Side-chain requirements of a minibinder against a bacterial DUF2442 protein

The site on this bacterial DUF2442 domain-containing protein mixes exposed hydrophobic and aromatic side chains with acidic and basic ones. A binder must cover the nonpolar groups while compensating any charges it removes from water.

Target sequence: MIVPKIKTAVVADQNTLVITFDNGEVKQYNISRLLTNEVFSPLKNQAFFKNVKVEPGGYAVYWNDMIDISEYELWKNGISDNSLNA

Starting minibinder, 94 residues: MKLQNLSLEELEKILKFLKEKRKEYEKKGMFGYVDIAINVIEYIIEIKKTKSKEEKEKYKKDIKDLIKYGKKKAKTNEEKKGYEVLEKILENIN

The two are predicted to dock like this:
């Protein structure tokens, strides 16, 4: 199954992204699990975390050339907001 | 190797292998490379299933963009070579 492309990404709280996909779905993704990995440790800085960008084409969100999260990860392990999807 | 015109069955086997490999990488937080490969194979499977020329061209463009992104992120020669193989597969599908 093709994973839908990322349309938008915003920070909702200190460790949570809200991702909108081009199929209309909205998912929340908590980054806490990733913060134990040194690659992702800069995301502990809230100003840096808030500066998330969507890769052209919608295949990842990124903060710099070293730090990104794939659309597959966001889709597979993101959690639907049932109260808002209706 | 002969990656030209892979069957749906062969592509599904590759996809299953990549998803199992992803489980190993997920534990390390290093899933970016294999995720791109999974996406490429899924797009190729859809190209072989669809009859719409417009959809095929859209999926082929999406694959090309994905591979370009993957090559920019690739850190090893093995990763770069893997993307070249995926490009070869794309060139030979219809």
């Amino acid at each position: 199954m093709i994973v839908p492309k990322i349309k938008t990404a915003v920070v909702a709280d200190q460790n949570t992204l809200v991702i909108t996909f081009d199929n209309g779905e909205v998912k929340q993704y908590n980054i806490s699990r990733l913060l134990t990995n040194e690659v992702f440790s800069p995301l502990k800085n809230q100003a840096f975390f808030k500066n998330v960008k969507v890769e052209p084409g919608g295949y990842a969100v990124y903060w710099n050339d070293m730090i990104d999260i794939s659309e597959y990860e966001l889709w597979k392990n993101g959690i639907s907001d049932n109260s808002l999807n209706a | 190797m002969k990656l030209q015109n892979l069957s749906l069955e062969e592509l599904e086997k590759i996809l299953k292998f990549l998803k199992e490999k992803r489980k190993e990488y997920e534990k390390k937080g290093m899933f970016g490379y294999v995720d791109i490969a999974i996406n490429v194979i899924e797009y190729i499977i859809e190209i072989k299933k669809t009859k719409s020329k417009e959809e095929k061209e859209k999926y082929k463009k999406d694959i090309k963009d994905l591979i370009k992104y993957g090559k920019k992120k690739a850190k090893t020669n093995e990763e770069k070579k893997g993307y070249e193989v995926l490009e070869k597969i794309l060139e030979n599908i219809n």

Every effect on binding described here came from computational assessment of modelled structures, and none was measured. Each variant was made from the best design so far, the incumbent, and compared with it. All mutations were in the binder.

1. Asp35→Ala removed a helix 2 carboxylate that hydrogen-bonded to target Ser70 and lay against Tyr72. The variant ranked far lower and could not be placed reliably on the target, suggesting that this polar contact helped to anchor the binder.

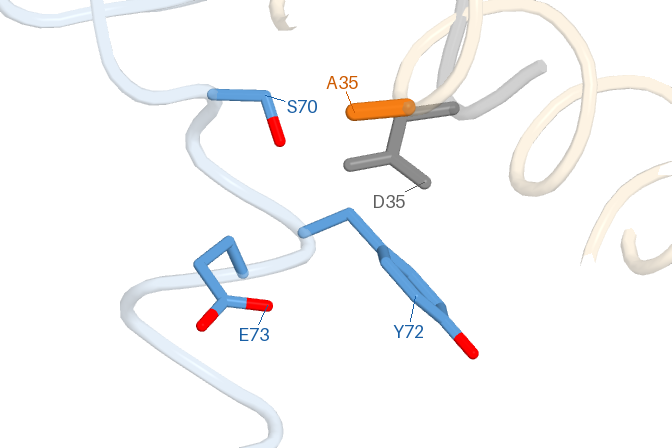
Asp35→Ala beside target Ser70, Tyr72 and Glu73, with the old side chain gray, the new one orange and target residues blue. The close-ups each come from a single predicted structure, whose polar contacts are dashed; the text goes by what most predictions agree on, which may be fewer bonds.

2. Phe31→Lys replaced a loop ring that rested on target Leu34 and Glu73. The mutation was predicted to be severely damaging. No dependable binding mode emerged, probably because a charged, flexible chain substituted poorly for hydrophobic packing.

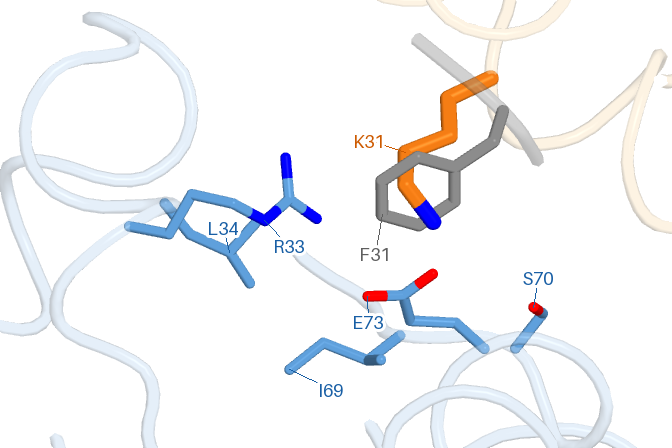
Phe31→Lys near target Leu34, Ile69 and Glu73.

3. Lys19→Met altered a helix 1 residue that only grazed target Tyr72. The change was predicted to be tolerated, without benefit, and was not kept. Methionine made equally little contact, as expected of a peripheral position.

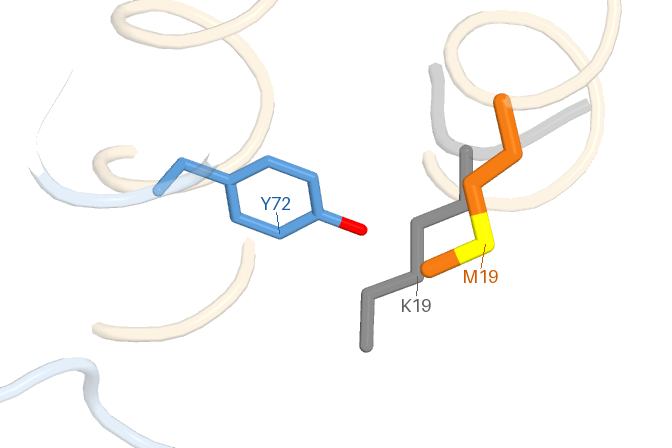
Lys19→Met near target Tyr72.

4. Asn39→Val removed a helix 2 hydrogen bond to target Glu71. The modelled interface improved, and the variant became the incumbent. Valine settled against target Val3 and Tyr72, where nonpolar burial was probably worth more than a hydrogen bond formed in competition with water.

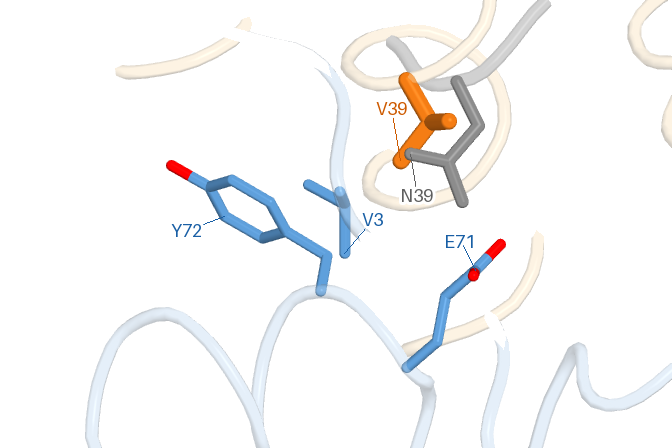
Asn39→Val among target Val3, Glu71 and Tyr72.

5. Lys73→Ala shortened a helix 3 side chain that formed a salt bridge with target Asp68. This variant was predicted to bind more weakly. Alanine made no persistent contact, so the lost charge pair was the likely cause.

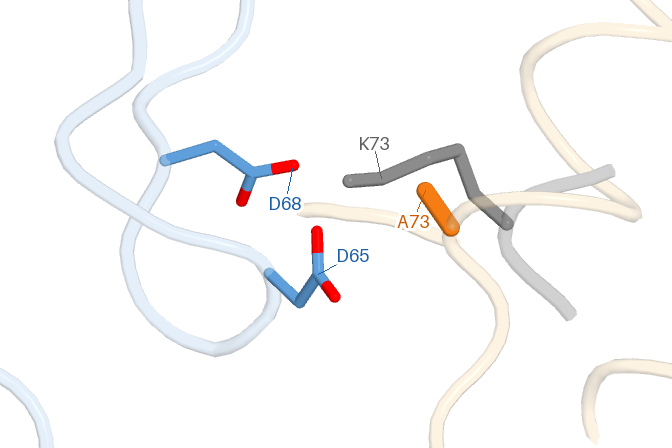
Lys73→Ala opposite target Asp65 and Asp68.

6. Arg22→Lys + Tyr43→Arg changed a helix 1 residue that touched target Tyr72 and paired with Glu73, and a helix 2 ring lying on target Ile2. The pair ranked higher and was carried forward. Lys22 kept the Tyr72 contact and the salt bridge, while Arg43 retained Ile2 and hydrogen-bonded to the backbone of target Val3. Binder Glu26 also gained a salt bridge to target Lys76. The added polar contacts may have helped, but neither mutation could be credited alone.

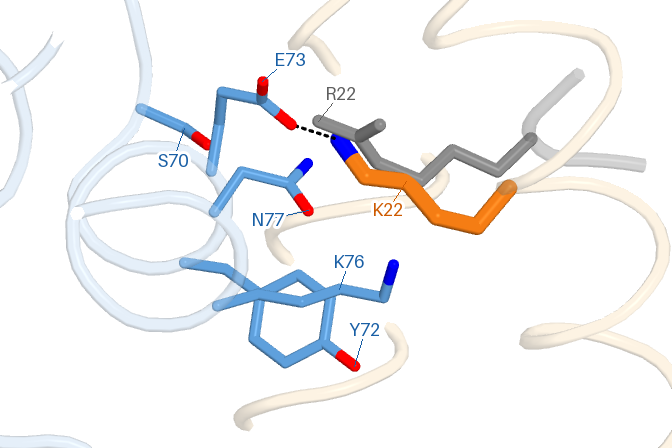
Arg22→Lys beside target Tyr72, Glu73 and Lys76.

7. Tyr69→Arg replaced a helix 3 ring packed against target Glu55 and Tyr59. The modelled interface deteriorated sharply. Arginine kept both neighbours and formed a salt bridge with Glu55, but binder Glu26 lost its bonds to target Lys76 and Asn77. The new charge pair apparently could not replace the fit of the ring.

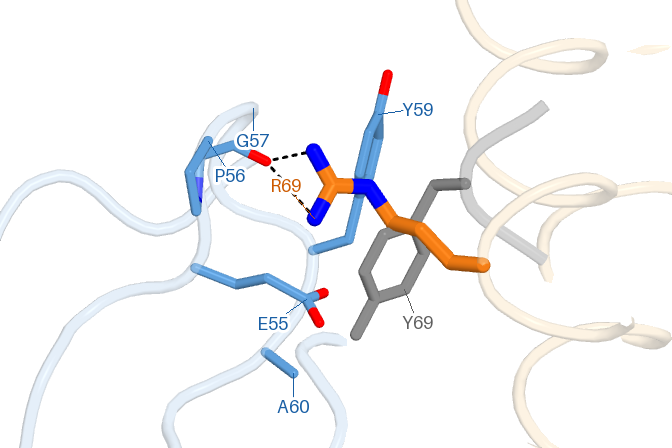
Tyr69→Arg near target Glu55, Tyr59 and Ala60.

8. Leu18→Lys + Arg at position 22 (Lys22→Arg) changed a helix 1 leucine with no lasting target contact and the lysine that met target Tyr72 and Glu73. The combination was expected to hurt binding. Lys18 stayed out of the interface, while Arg22 kept both partners but approached target Lys76. Repulsion there was plausible, although the loss of leucine may also have mattered.

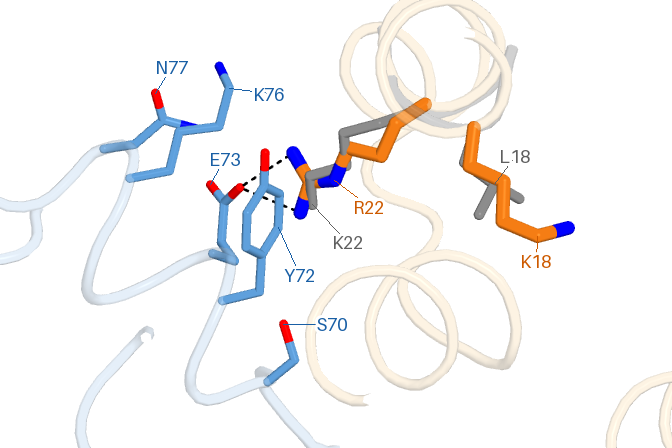
Leu18→Lys + Lys22→Arg, with target Tyr72, Glu73 and Lys76.

9. Arg43→Tyr + Asp65→Asn exchanged the arginine contacting target Ile2 and Val3, and neutralised a helix 3 residue at the edge of target Tyr59. The variant was predicted to bind more tightly and became the incumbent. Tyr43 lay on Ile2 without the backbone hydrogen bond, and Asn65 remained marginal, so the contacts offered no clear explanation.

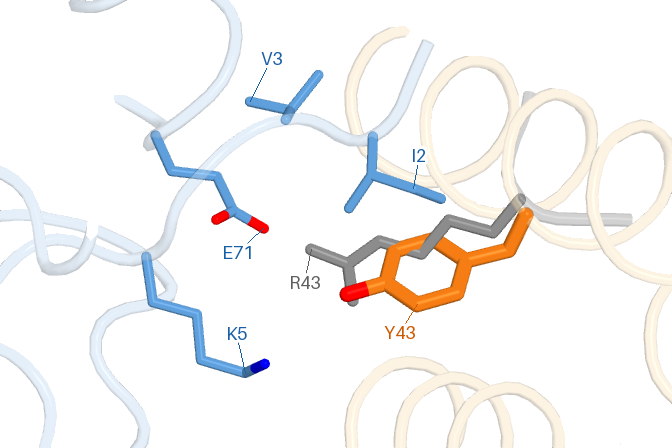
Arg43→Tyr beside target Ile2 and Val3.

10. Asn65→Asp restored the charge on the residue skirting target Tyr59. It ranked far lower, showing that the prediction depended on Asn65, which was retained. Aspartate scarcely touched the target either, but binder Lys22 and Glu26 lost their contacts with target Lys76. An extra negative charge may have been unfavourable near a site with several carboxylates.

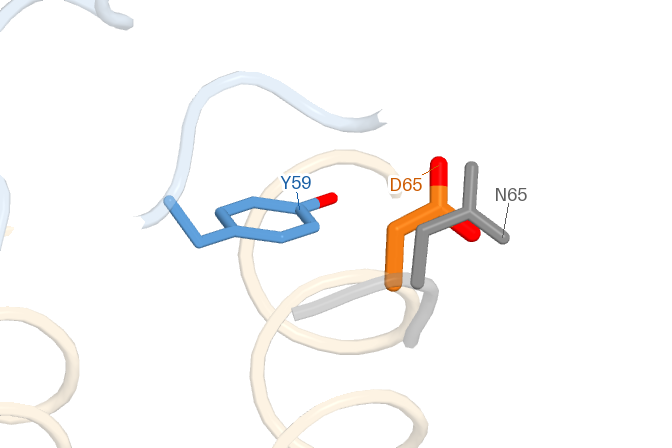
Asn65→Asp near target Tyr59.

11. Lys22→Arg + Asp62→Leu altered the lysine contacting target Tyr72, Glu73 and Lys76, and removed a helix 3 salt bridge to target Lys5. The pair was predicted to be highly damaging, and the binder's placement became uncertain. Leaving Lys5 without its partner was a plausible cause, though the two mutations were not separated.

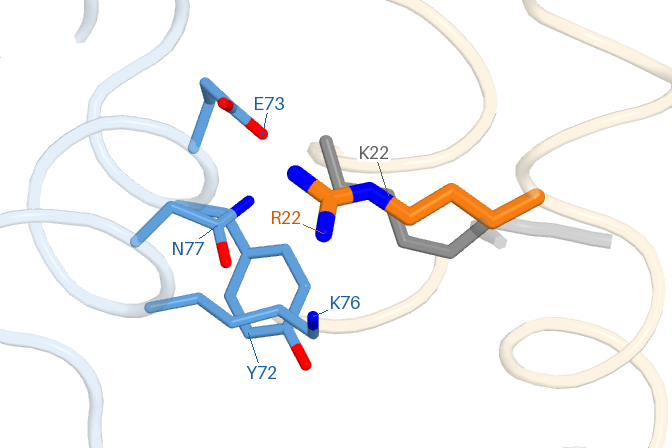
Lys22→Arg near target Tyr72, Glu73 and Lys76, with the variant superimposed on the earlier design's pose.

12. Gly29→Phe + Glu42→Tyr enlarged a loop residue that brushed target Leu34, Asn37 and Phe40, and a helix 2 residue loosely adjoining the target's first three residues. The ranking was essentially unchanged, and the incumbent stayed. Phe29 packed against those same neighbours and target Arg33, and Tyr42 against target Met1 and Val3. Contacts lost by binder Lys22 and Glu26 may have offset the extra packing.

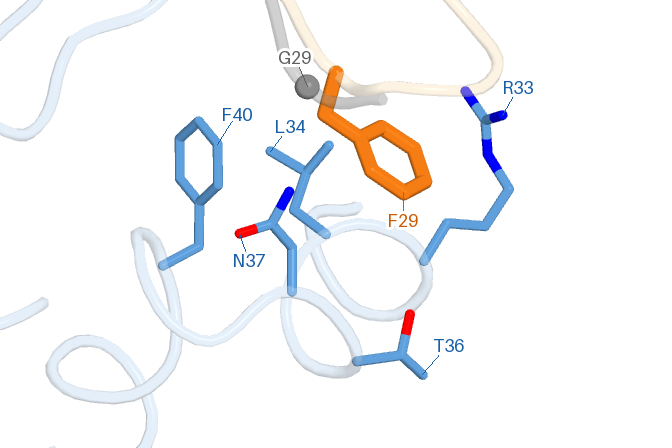
Gly29→Phe beside target Arg33, Leu34, Asn37 and Phe40.

13. Asp62→Ser + Tyr69→Met removed both the salt bridge to target Lys5 and the ring lying on target Glu55 and Tyr59. The variant ranked far below the incumbent. It adopted a different pose, with Ser62 at target Gly24 and Met69 on target Val18, Val26 and Gln28. One or both original residues probably held helix 3 in register.

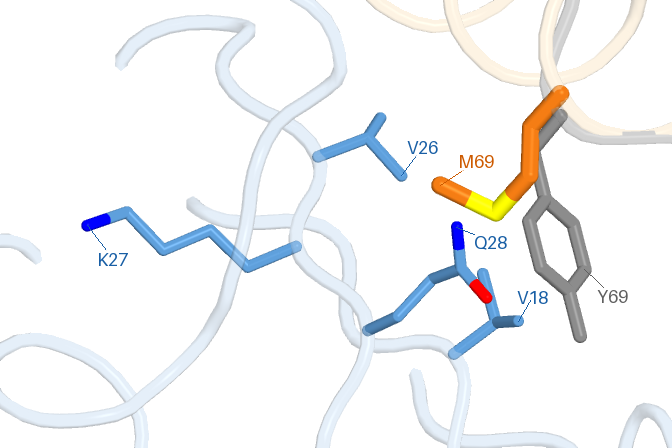
Tyr69→Met near target Val18, Val26 and Gln28, with the old binder superimposed on the new pose.

14. Leu66→Phe + Lys75→Ile changed a helix 3 leucine resting on target Tyr59 and a loop lysine just within reach of target Asp65 and Met66. Together they were expected to hurt binding greatly, and no reliable complex was obtained. The larger ring may have crowded Tyr59, although Ile75 could have contributed.

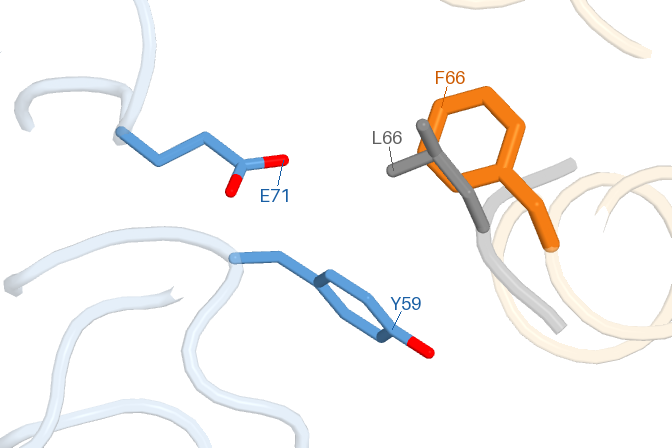
Leu66→Phe near target Tyr59 and Glu71, with the variant overlaid on the earlier design's pose.

15. Glu42→Asp + Leu66→Lys shortened the acid bordering the target's N-terminus and replaced the leucine on target Tyr59. Predicted binding was much weaker. Asp42 had no stable contact, while Lys66 paired with target Glu71 but came close to target Lys5 and no longer packed against Tyr59. Repulsion and lost packing may have outweighed the salt bridge, but the share due to Asp42 was unresolved.

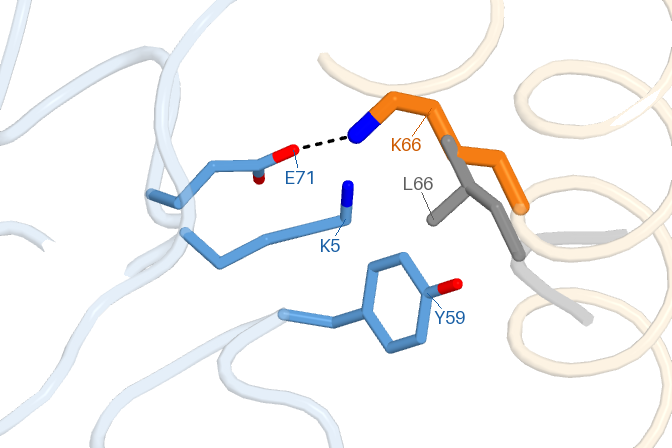
Leu66→Lys among target Lys5, Tyr59 and Glu71.

16. Phe31→Leu reduced the loop residue that by now nestled among target Leu34, Phe40, Ile69, Ser70 and Glu73. The modelled interface deteriorated markedly. Leucine no longer reached Ile69 or Ser70, which, together with the lysine result, suggested that this pocket required the ring's size and shape as well as hydrophobicity.

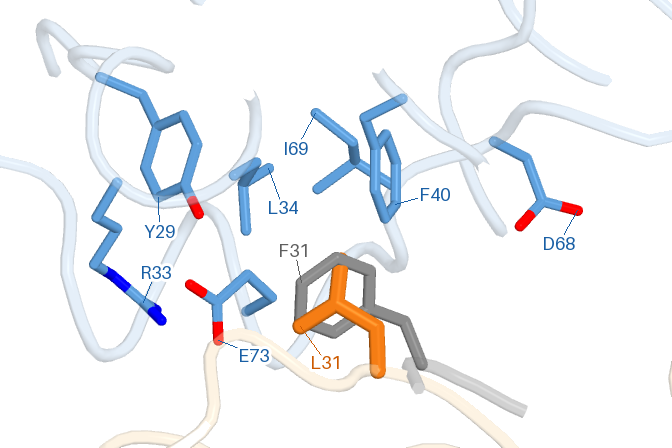
Phe31→Leu among target Leu34, Phe40, Ile69 and Glu73.

The best design overall was variant 9, which carried Arg22→Lys + Asn39→Val + Asp65→Asn relative to the start and ranked far above it, with a confidently predicted interface.

Final sequence: MKLQNLSLEELEKILKFLKEKKKEYEKKGMFGYVDIAIVVIEYIIEIKKTKSKEEKEKYKKDIKNLIKYGKKKAKTNEEKKGYEVLEKILENIN

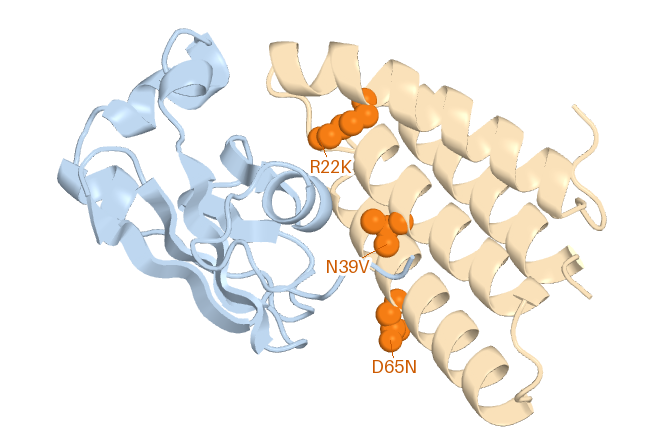
The final complex, with the target pale blue, the binder pale orange and side chains that differ from the start as orange spheres.

The predictions favoured a binder with closely fitted nonpolar side chains: Phe31 in the pocket around target Leu34, Phe40 and Ile69, Val39 against target Val3 and Tyr72, and Tyr69 on target Tyr59. Around these, they favoured binder Asp35 bonded to target Ser70, Lys73 available to target Asp68, and a neutral amide at binder position 65. Support for binder Leu66 on target Tyr59, Asp62 opposite target Lys5 and Lys22 opposite target Glu73 came only from paired mutations and was less certain. The predictions argued against truncating Asp35, shrinking Phe31, placing an acid at position 65, or trading the packing at positions 31, 66 and 69 for positive charge, even where a new salt bridge resulted.